Editing a nanobody against an HPr family phosphocarrier protein

An exposed stretch of β-strand asks two things of a binder: its backbone needs hydrogen-bond partners in the right register, and its side chains need compatible neighbours. The site considered here, on an HPr family phosphocarrier protein from a Lachnospiraceae bacterium, combines such a strand with an adjacent helix and mixes nonpolar, polar and charged groups.

The target sequence is: MVQKKVTIKNPTGMNLRPAENLCKVALRYQAHSNFEFNGGTFNLKSILSVLGSSARCGDEITVTCSGPEEQEALDAIIKAIEAGLGE

The starting nanobody is: QVQLQESGGGLVQAGGSLRLSCAASERSSSIKAIGWFRQAPGREREFLAQISASGDTMYYAESVKDRTTISRDNAKNTVYLEMNNLNADDTGIYFCAATDRLYSRRAELYLYWGQGTQVTVSS

In silico complex, binder last:
């Protein structure tokens, strides 16, 4: 299991298009992928779960990847978030 | 040269928790992570967890991930290992070690080692 703390950079946060872009990255990998925010846990392979987090620009989240390809999944998810999720 | 010193070992009741500290005497730009290992009598050293030098990346062994937390206080140059719900199988010597490589679970990839701290779990 690998984890990394990251801050959301994109202006609209976990809105529909950023959530879709993030889920597409997570879906490339076999690992179970989630993030923790504000006491909740959100499935990175579910657009509805990511939207439901209500995470916004400037919020810190903790990304967790566990299972096959966990390191590759974490690195790709963090890179996508740091790049601004298409914004 | 990095020098590491573990503390916080001792006798703990079964079902209890431990909190170990690993203080580093110096920082080195080549060191990327600090890991925790343990060694039960007659066994090889077992990887438990690793934290990056920045403190933002953590890596846990699957066998302990549900009850273990690694953390870092960069101001004190100190890494912490917390483990809950202890049992007799958790008895052993706990080591911190420094590596130039993230995601290293093999003891051979660790360059500098502390002397270890004994943890004994009683029923």
């Amino acid at each position: 299991m690998v984890q990394k703390k990251v801050t959301i950079k994109n202006p609209t946060g976990m809105n529909l298009r950023p959530a879709e872009n993030l889920c597409k990255v997570a879906l490339r990998y076999q690992a179970h992928s989630n993030f923790e925010f504000n006491g909740g846990t959100f499935n990175l392979k579910s657009i509805l779960s990511v939207l439901g987090s209500s995470a916004r620009c400037g919020d810190e989240i903790t990304v967790t990847c566990s299972g096959p390809e966990e390191q590759e999944a974490l690195d790709a998810i963090i890179k996508a978030i740091e790049a601004g999720l298409g914004e | 040269q990095v020098q590491l010193q573990e503390s916080g070992g001792g006798l703990v009741q079964a079902g209890g928790s431990l909190r170990l500290s690993c203080a580093a005497s110096e920082r080195s730009s080549s060191i990327k992570a600090i890991g925790w290992f343990r060694q039960a009598p007659g066994r090889e050293r077992e990887f438990l967890a690793q934290i990056s030098a920045s403190g933002d990346t953590m890596y846990y062994a699957e066998s302990v991930k549900d009850r273990t937390t690694i953390s870092r206080d960069n101001a004190k140059n100190t890494v912490y290992l917390e483990m809950n719900n202890l049992n007799a199988d958790d008895t052993g010597i706990y080591f911190c070690a420094a590596t130039d490589r993230l995601y290293s679970r093999r003891a051979e990839l660790y360059l500098y080692w502390g002397q270890g701290t004994q943890v004994t779990v009683s029923s």

All structures and outcomes here come from computational prediction, and none is measured. Residues are numbered sequentially along each chain, not by an antibody scheme.

At the start, binder D56, M58 and Y60 form backbone hydrogen bonds with target K5, Q3 and M1, respectively. Binder Y59 rests on target V2, and Y103 in CDR3 lies against target V2 and Q71. From the framework, E62 hydrogen-bonds to the backbone of target M1, while K65 touches that residue and bonds to target S66. Each variant is built on the best design so far, the incumbent, and compared with it.

The first variant combines A33->G in CDR1 with T57->Y in CDR2, and predicted affinity rises sharply. T57 only grazes target Q3 and K4, whereas Y57 packs against target V2, Q71 and L74 and hydrogen-bonds to Q71. The larger ring plausibly bridges strand and helix, covering nonpolar surface that threonine cannot reach. Position 33 makes no lasting contact before or after, though this variant alone cannot separate the edits. Both are carried forward.

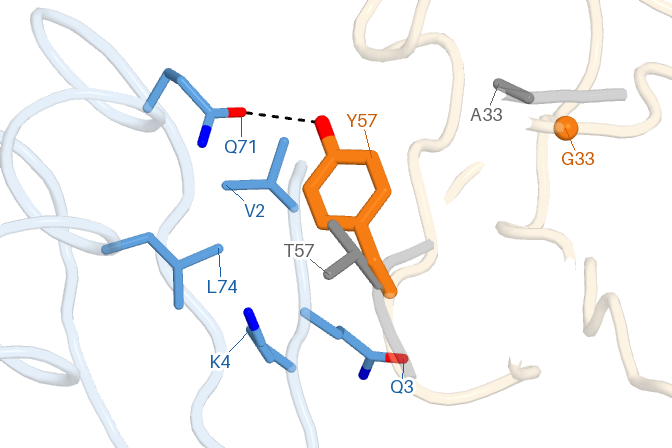
T57->Y and A33->G with target V2, Q3, K4, Q71 and L74, showing old side chains in gray, new ones in orange and target residues in blue. Dashes in these pictures mark polar contacts in a single prediction; the text counts only contacts that most of the models share.

Pairing Y57->I with Y59->Q ranks far worse. Both tyrosines lie against target V2 in the incumbent, so replacing them may uncover that valine, but the variant has no reliable bound structure to confirm it.

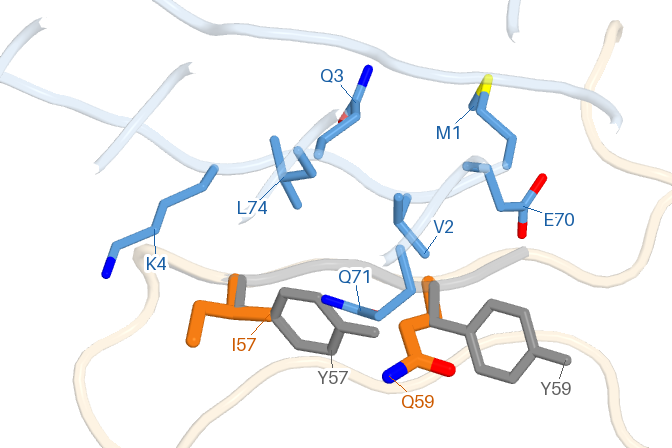
Y57->I and Y59->Q with target M1 to K4, E70, Q71 and L74.

With Y57->T alone, predicted affinity falls steeply. The tyrosine that reaches target V2, Q71 and L74 is gone, and no dependable binding geometry emerges. Since G33 remains, this reversal points to Y57 as essential to the earlier gain.

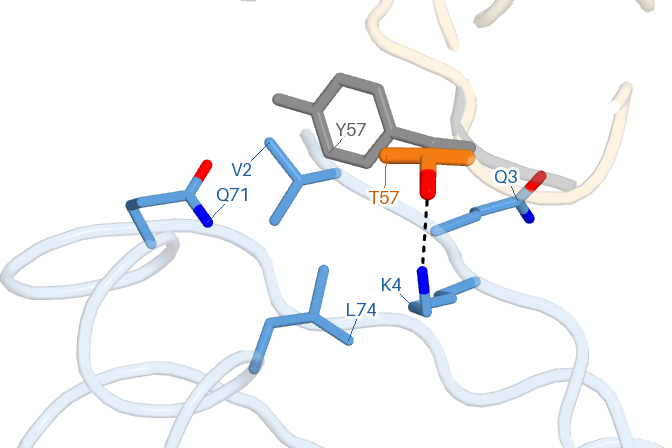
Y57->T with target V2, Q3, K4, Q71 and L74.

The CDR2 edit S54->K is predicted to improve binding. Neither serine nor lysine touches the target consistently, so the contacts do not explain the result. K54 joins the incumbent.

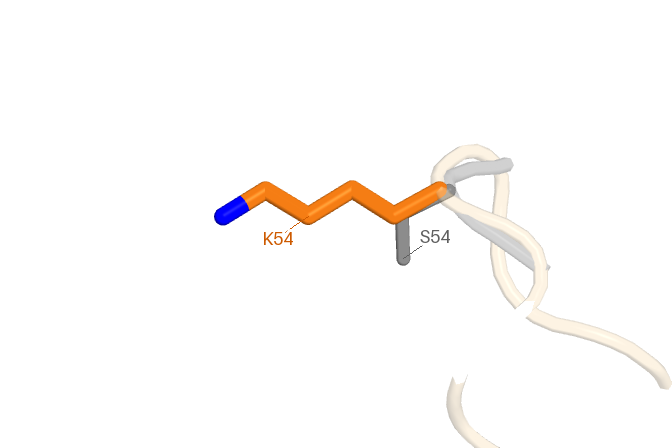
S54->K, with no target residue near enough to draw.

In CDR3, L109->E ranks better and is also kept. It trades a nonpolar side chain for an acidic one, but neither holds a contact with the target, and the cause is again unclear.

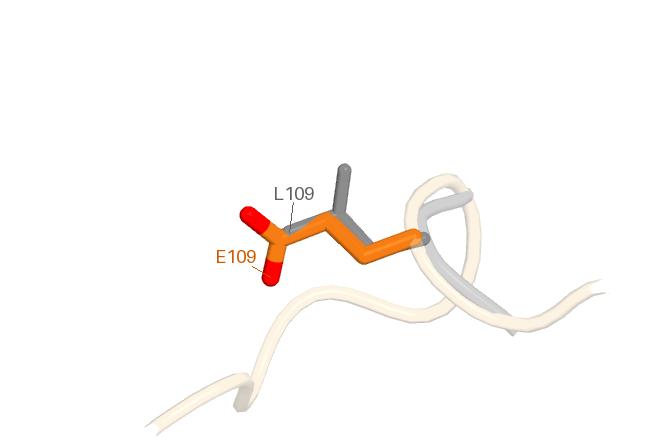
L109->E, with no target residue within drawing range.

Y103->T is predicted to diminish binding greatly. In the incumbent, Y103 lies against target V2, E70 and Q71 and hydrogen-bonds to E70, and threonine keeps none of this. Binder Y57 also stops packing on target Q71, and binder E62 loses its bond to target M1, although binder Y60 gains contact with target Q3. The ring at 103 therefore seems both to reach the helix and to steady the surrounding interface.

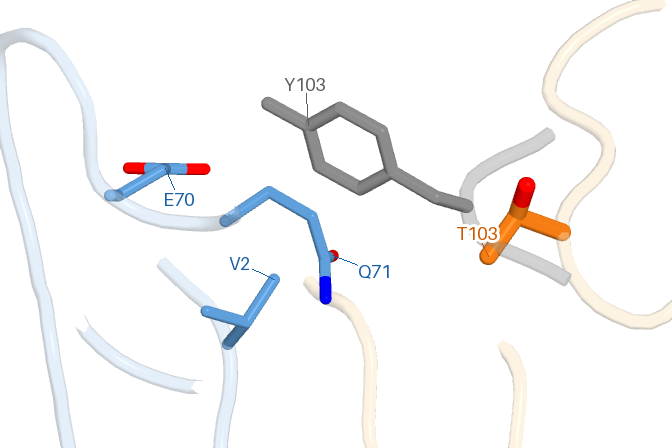
Y103->T with target V2, E70 and Q71.

A variant carrying Y57->S and Y59->H is predicted to bind far more weakly. H59 still rests on target V2, but S57 exchanges the tyrosine's contacts for a hydrogen bond to target K4. Binder D56 gains a salt bridge to that lysine, while binder Y103 loses hold of target V2 and E70. The new polar links apparently cannot make up for the lost packing.

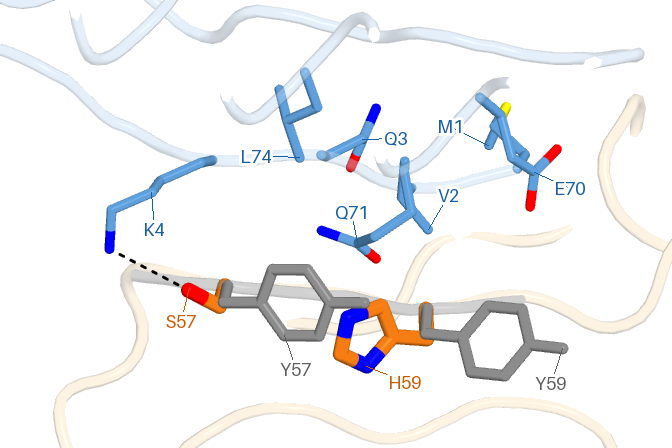
Y57->S and Y59->H with target M1 to K4, E70, Q71 and L74.

Y57->W ranks worse, though by less than the other replacements here. Tryptophan preserves the packing on target V2 and Q71 and the hydrogen bond to Q71, but touches target K4 in place of L74. An aromatic hydrogen-bond donor thus seems to do much of the job, with tyrosine's shape better suited to reaching the leucine.

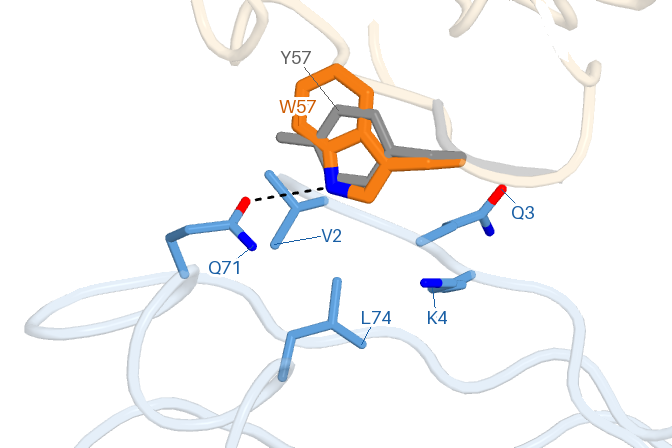
Y57->W with target V2, Q3, K4, Q71 and L74.

When G55->D accompanies Y57->F, predicted affinity falls a long way. Binder G55 only brushes target K5, and aspartate there adds charge and restricts the backbone. Phenylalanine lacks the hydroxyl that probably bonds to target Q71. With two edits and no trustworthy model of the complex, neither can be singled out.

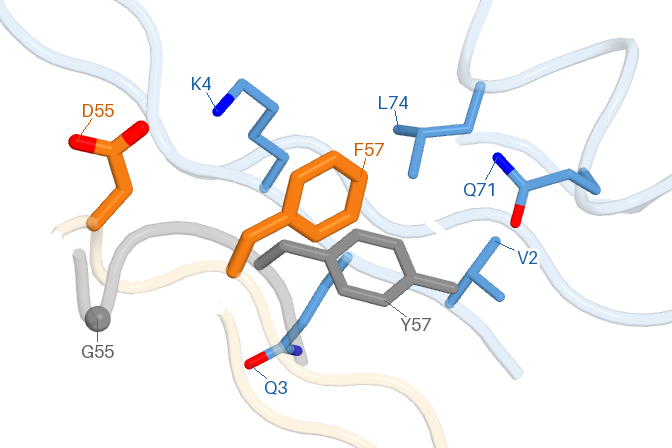
Y57->F and G55->D with target V2, Q3, K4, Q71 and L74.

Together, D56->Y and Y59->H are predicted to impair binding severely. In the incumbent, D56 pairs with the backbone of target K5 and Y59 covers target V2. The variant cannot be placed with confidence, so the fate of each contact is unknown.

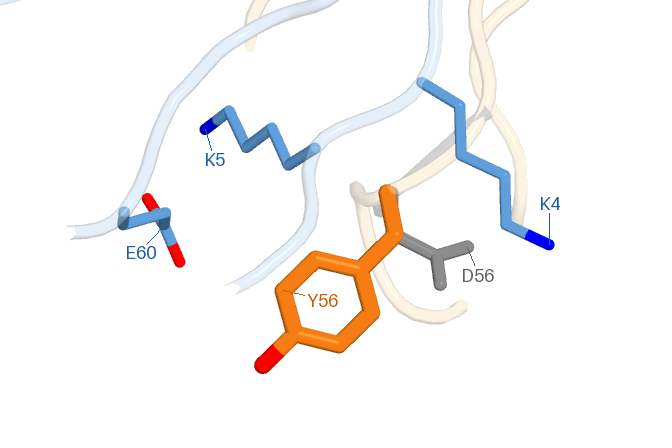
D56->Y with target K4, K5 and E60.

The single edit M58->I ranks far worse. M58 both pairs with the backbone of target Q3 and packs against that residue. Isoleucine branches close to the backbone and may fit poorly where flexible methionine lies, though there is no reliable pose to show this.

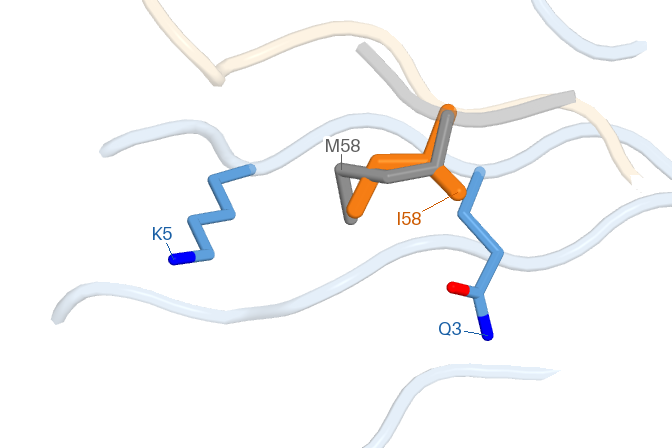
M58->I laid onto the earlier design's pose, with target Q3 and K5.

Combining D56->Y with M58->N is predicted to diminish binding markedly. The original residues pair with target K5 and Q3, and the variant finds no convincing placement. Both replacements retain the backbone groups needed for pairing, which suggests that side chains help hold this segment in position.

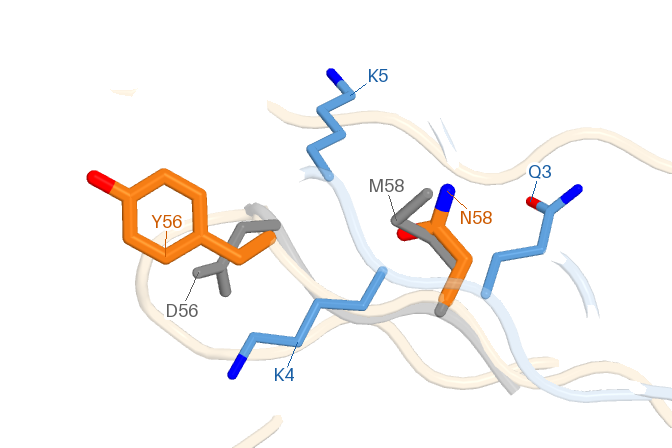
D56->Y and M58->N laid onto the earlier design's pose, with target Q3, K4 and K5.

After D56->E, predicted affinity falls sharply. The incumbent's aspartate has only its backbone bond to target K5 as a steady contact, and the glutamate variant's pose is uncertain. Negative charge is evidently not enough. The shorter aspartate may support the shape of CDR2, but the contacts do not settle this.

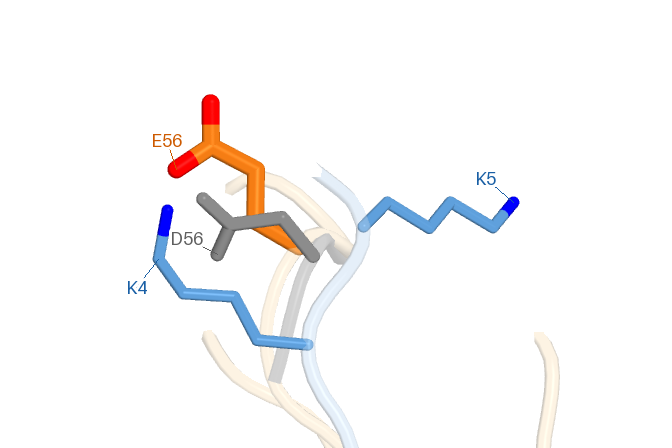
D56->E with target K4 and K5.

The D56->F variant is predicted to bind much more weakly. No credible complex shows whether the pairing with target K5 survives. Since an aromatic ring and a longer acid both do poorly, the preference appears specific to aspartate.

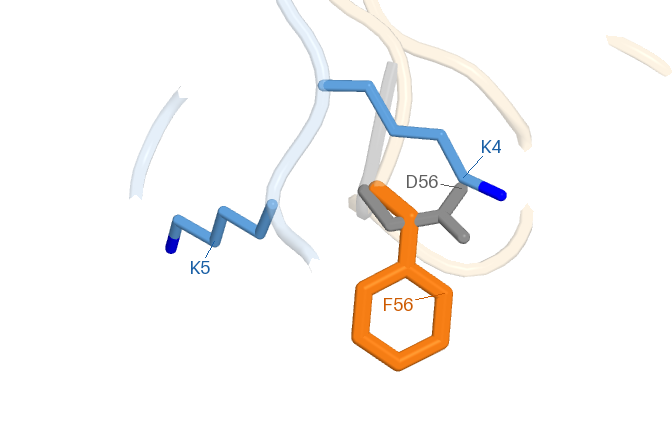
D56->F with target K4 and K5.

Y57->V is predicted to impair binding heavily. Valine packs only on target K4, giving up V2, Q71 and L74, and binder Y103 loses its packing and hydrogen bond with target E70. A small nonpolar side chain is probably too short to engage the helix.

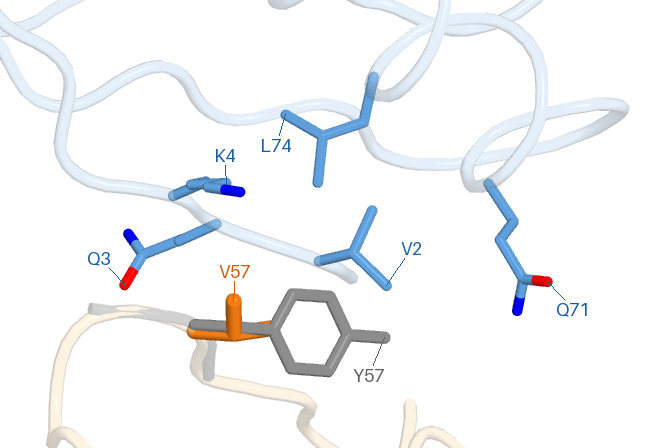
Y57->V with target V2, Q3, K4, Q71 and L74.

K54->R with Y57->T ranks far worse. Arginine, like lysine, makes no persistent contact. T57 hydrogen-bonds to target K4 and binder D56 forms a salt bridge with it, while binder Y103 parts from target E70. This resembles the serine variant, and the large loss with Y57->T alone makes that edit the likelier cause.

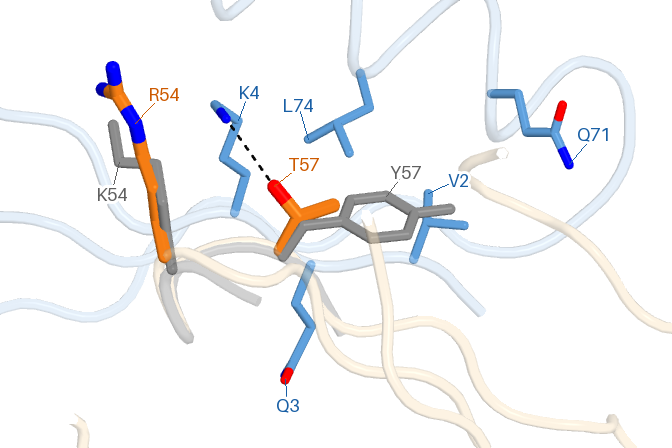
Y57->T and K54->R with target V2, Q3, K4, Q71 and L74.

With Y57->Q and Y103->K, predicted affinity falls greatly. Flexible polar chains replace the rings that share target V2 and Q71, and no well-defined complex results. This fits the losses seen when either tyrosine is replaced separately.

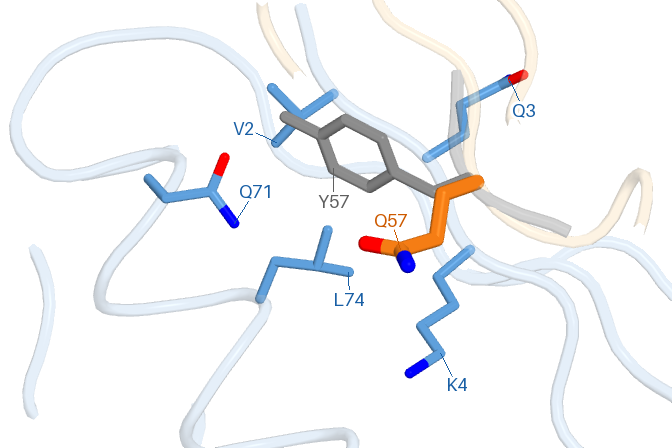
Y57->Q with target V2, Q3, K4, Q71 and L74.

The best design overall carries A33->G, S54->K, T57->Y and L109->E. It ranks far better than the start, and its interface is predicted with confidence.

Its sequence is: QVQLQESGGGLVQAGGSLRLSCAASERSSSIKGIGWFRQAPGREREFLAQISAKGDYMYYAESVKDRTTISRDNAKNTVYLEMNNLNADDTGIYFCAATDRLYSRRAEEYLYWGQGTQVTVSS

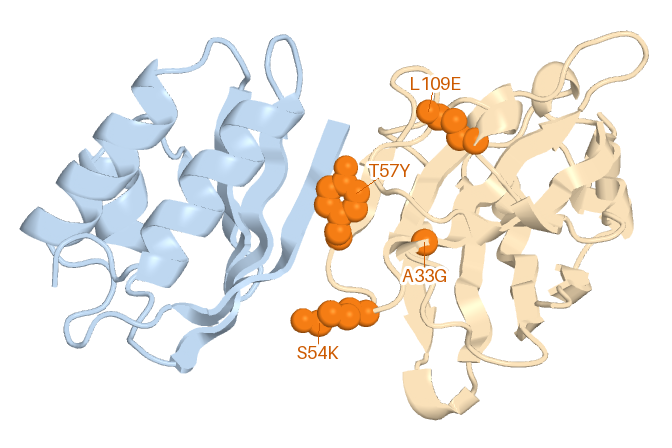
The whole final complex, with the target in pale blue, the binder in pale orange and side chains that differ from the start as orange spheres.

The predictions favor a binder that pairs with the target's first strand through the backbone of positions 56, 58 and 60 and reaches the helix with tyrosines. Binder Y57 covers target V2, Q71 and L74, binder Y103 covers target V2, E70 and Q71, and each hydrogen-bonds to the helix. Aspartate is preferred at 56 and methionine at 58. Binder Y59, changed only alongside other edits, is reasonable to keep, as are the untested framework contacts from Y60, E62 and K65. Binder K54 and E109 help for reasons the contacts do not reveal, and the contribution of G33 is unresolved.

The predictions disfavor small side chains at binder positions 57 and 103, even where a small residue at 57 brings new polar bonds to target K4. Tryptophan at 57 costs less but still trails tyrosine, and seemingly conservative swaps at 56 and 58 are best avoided.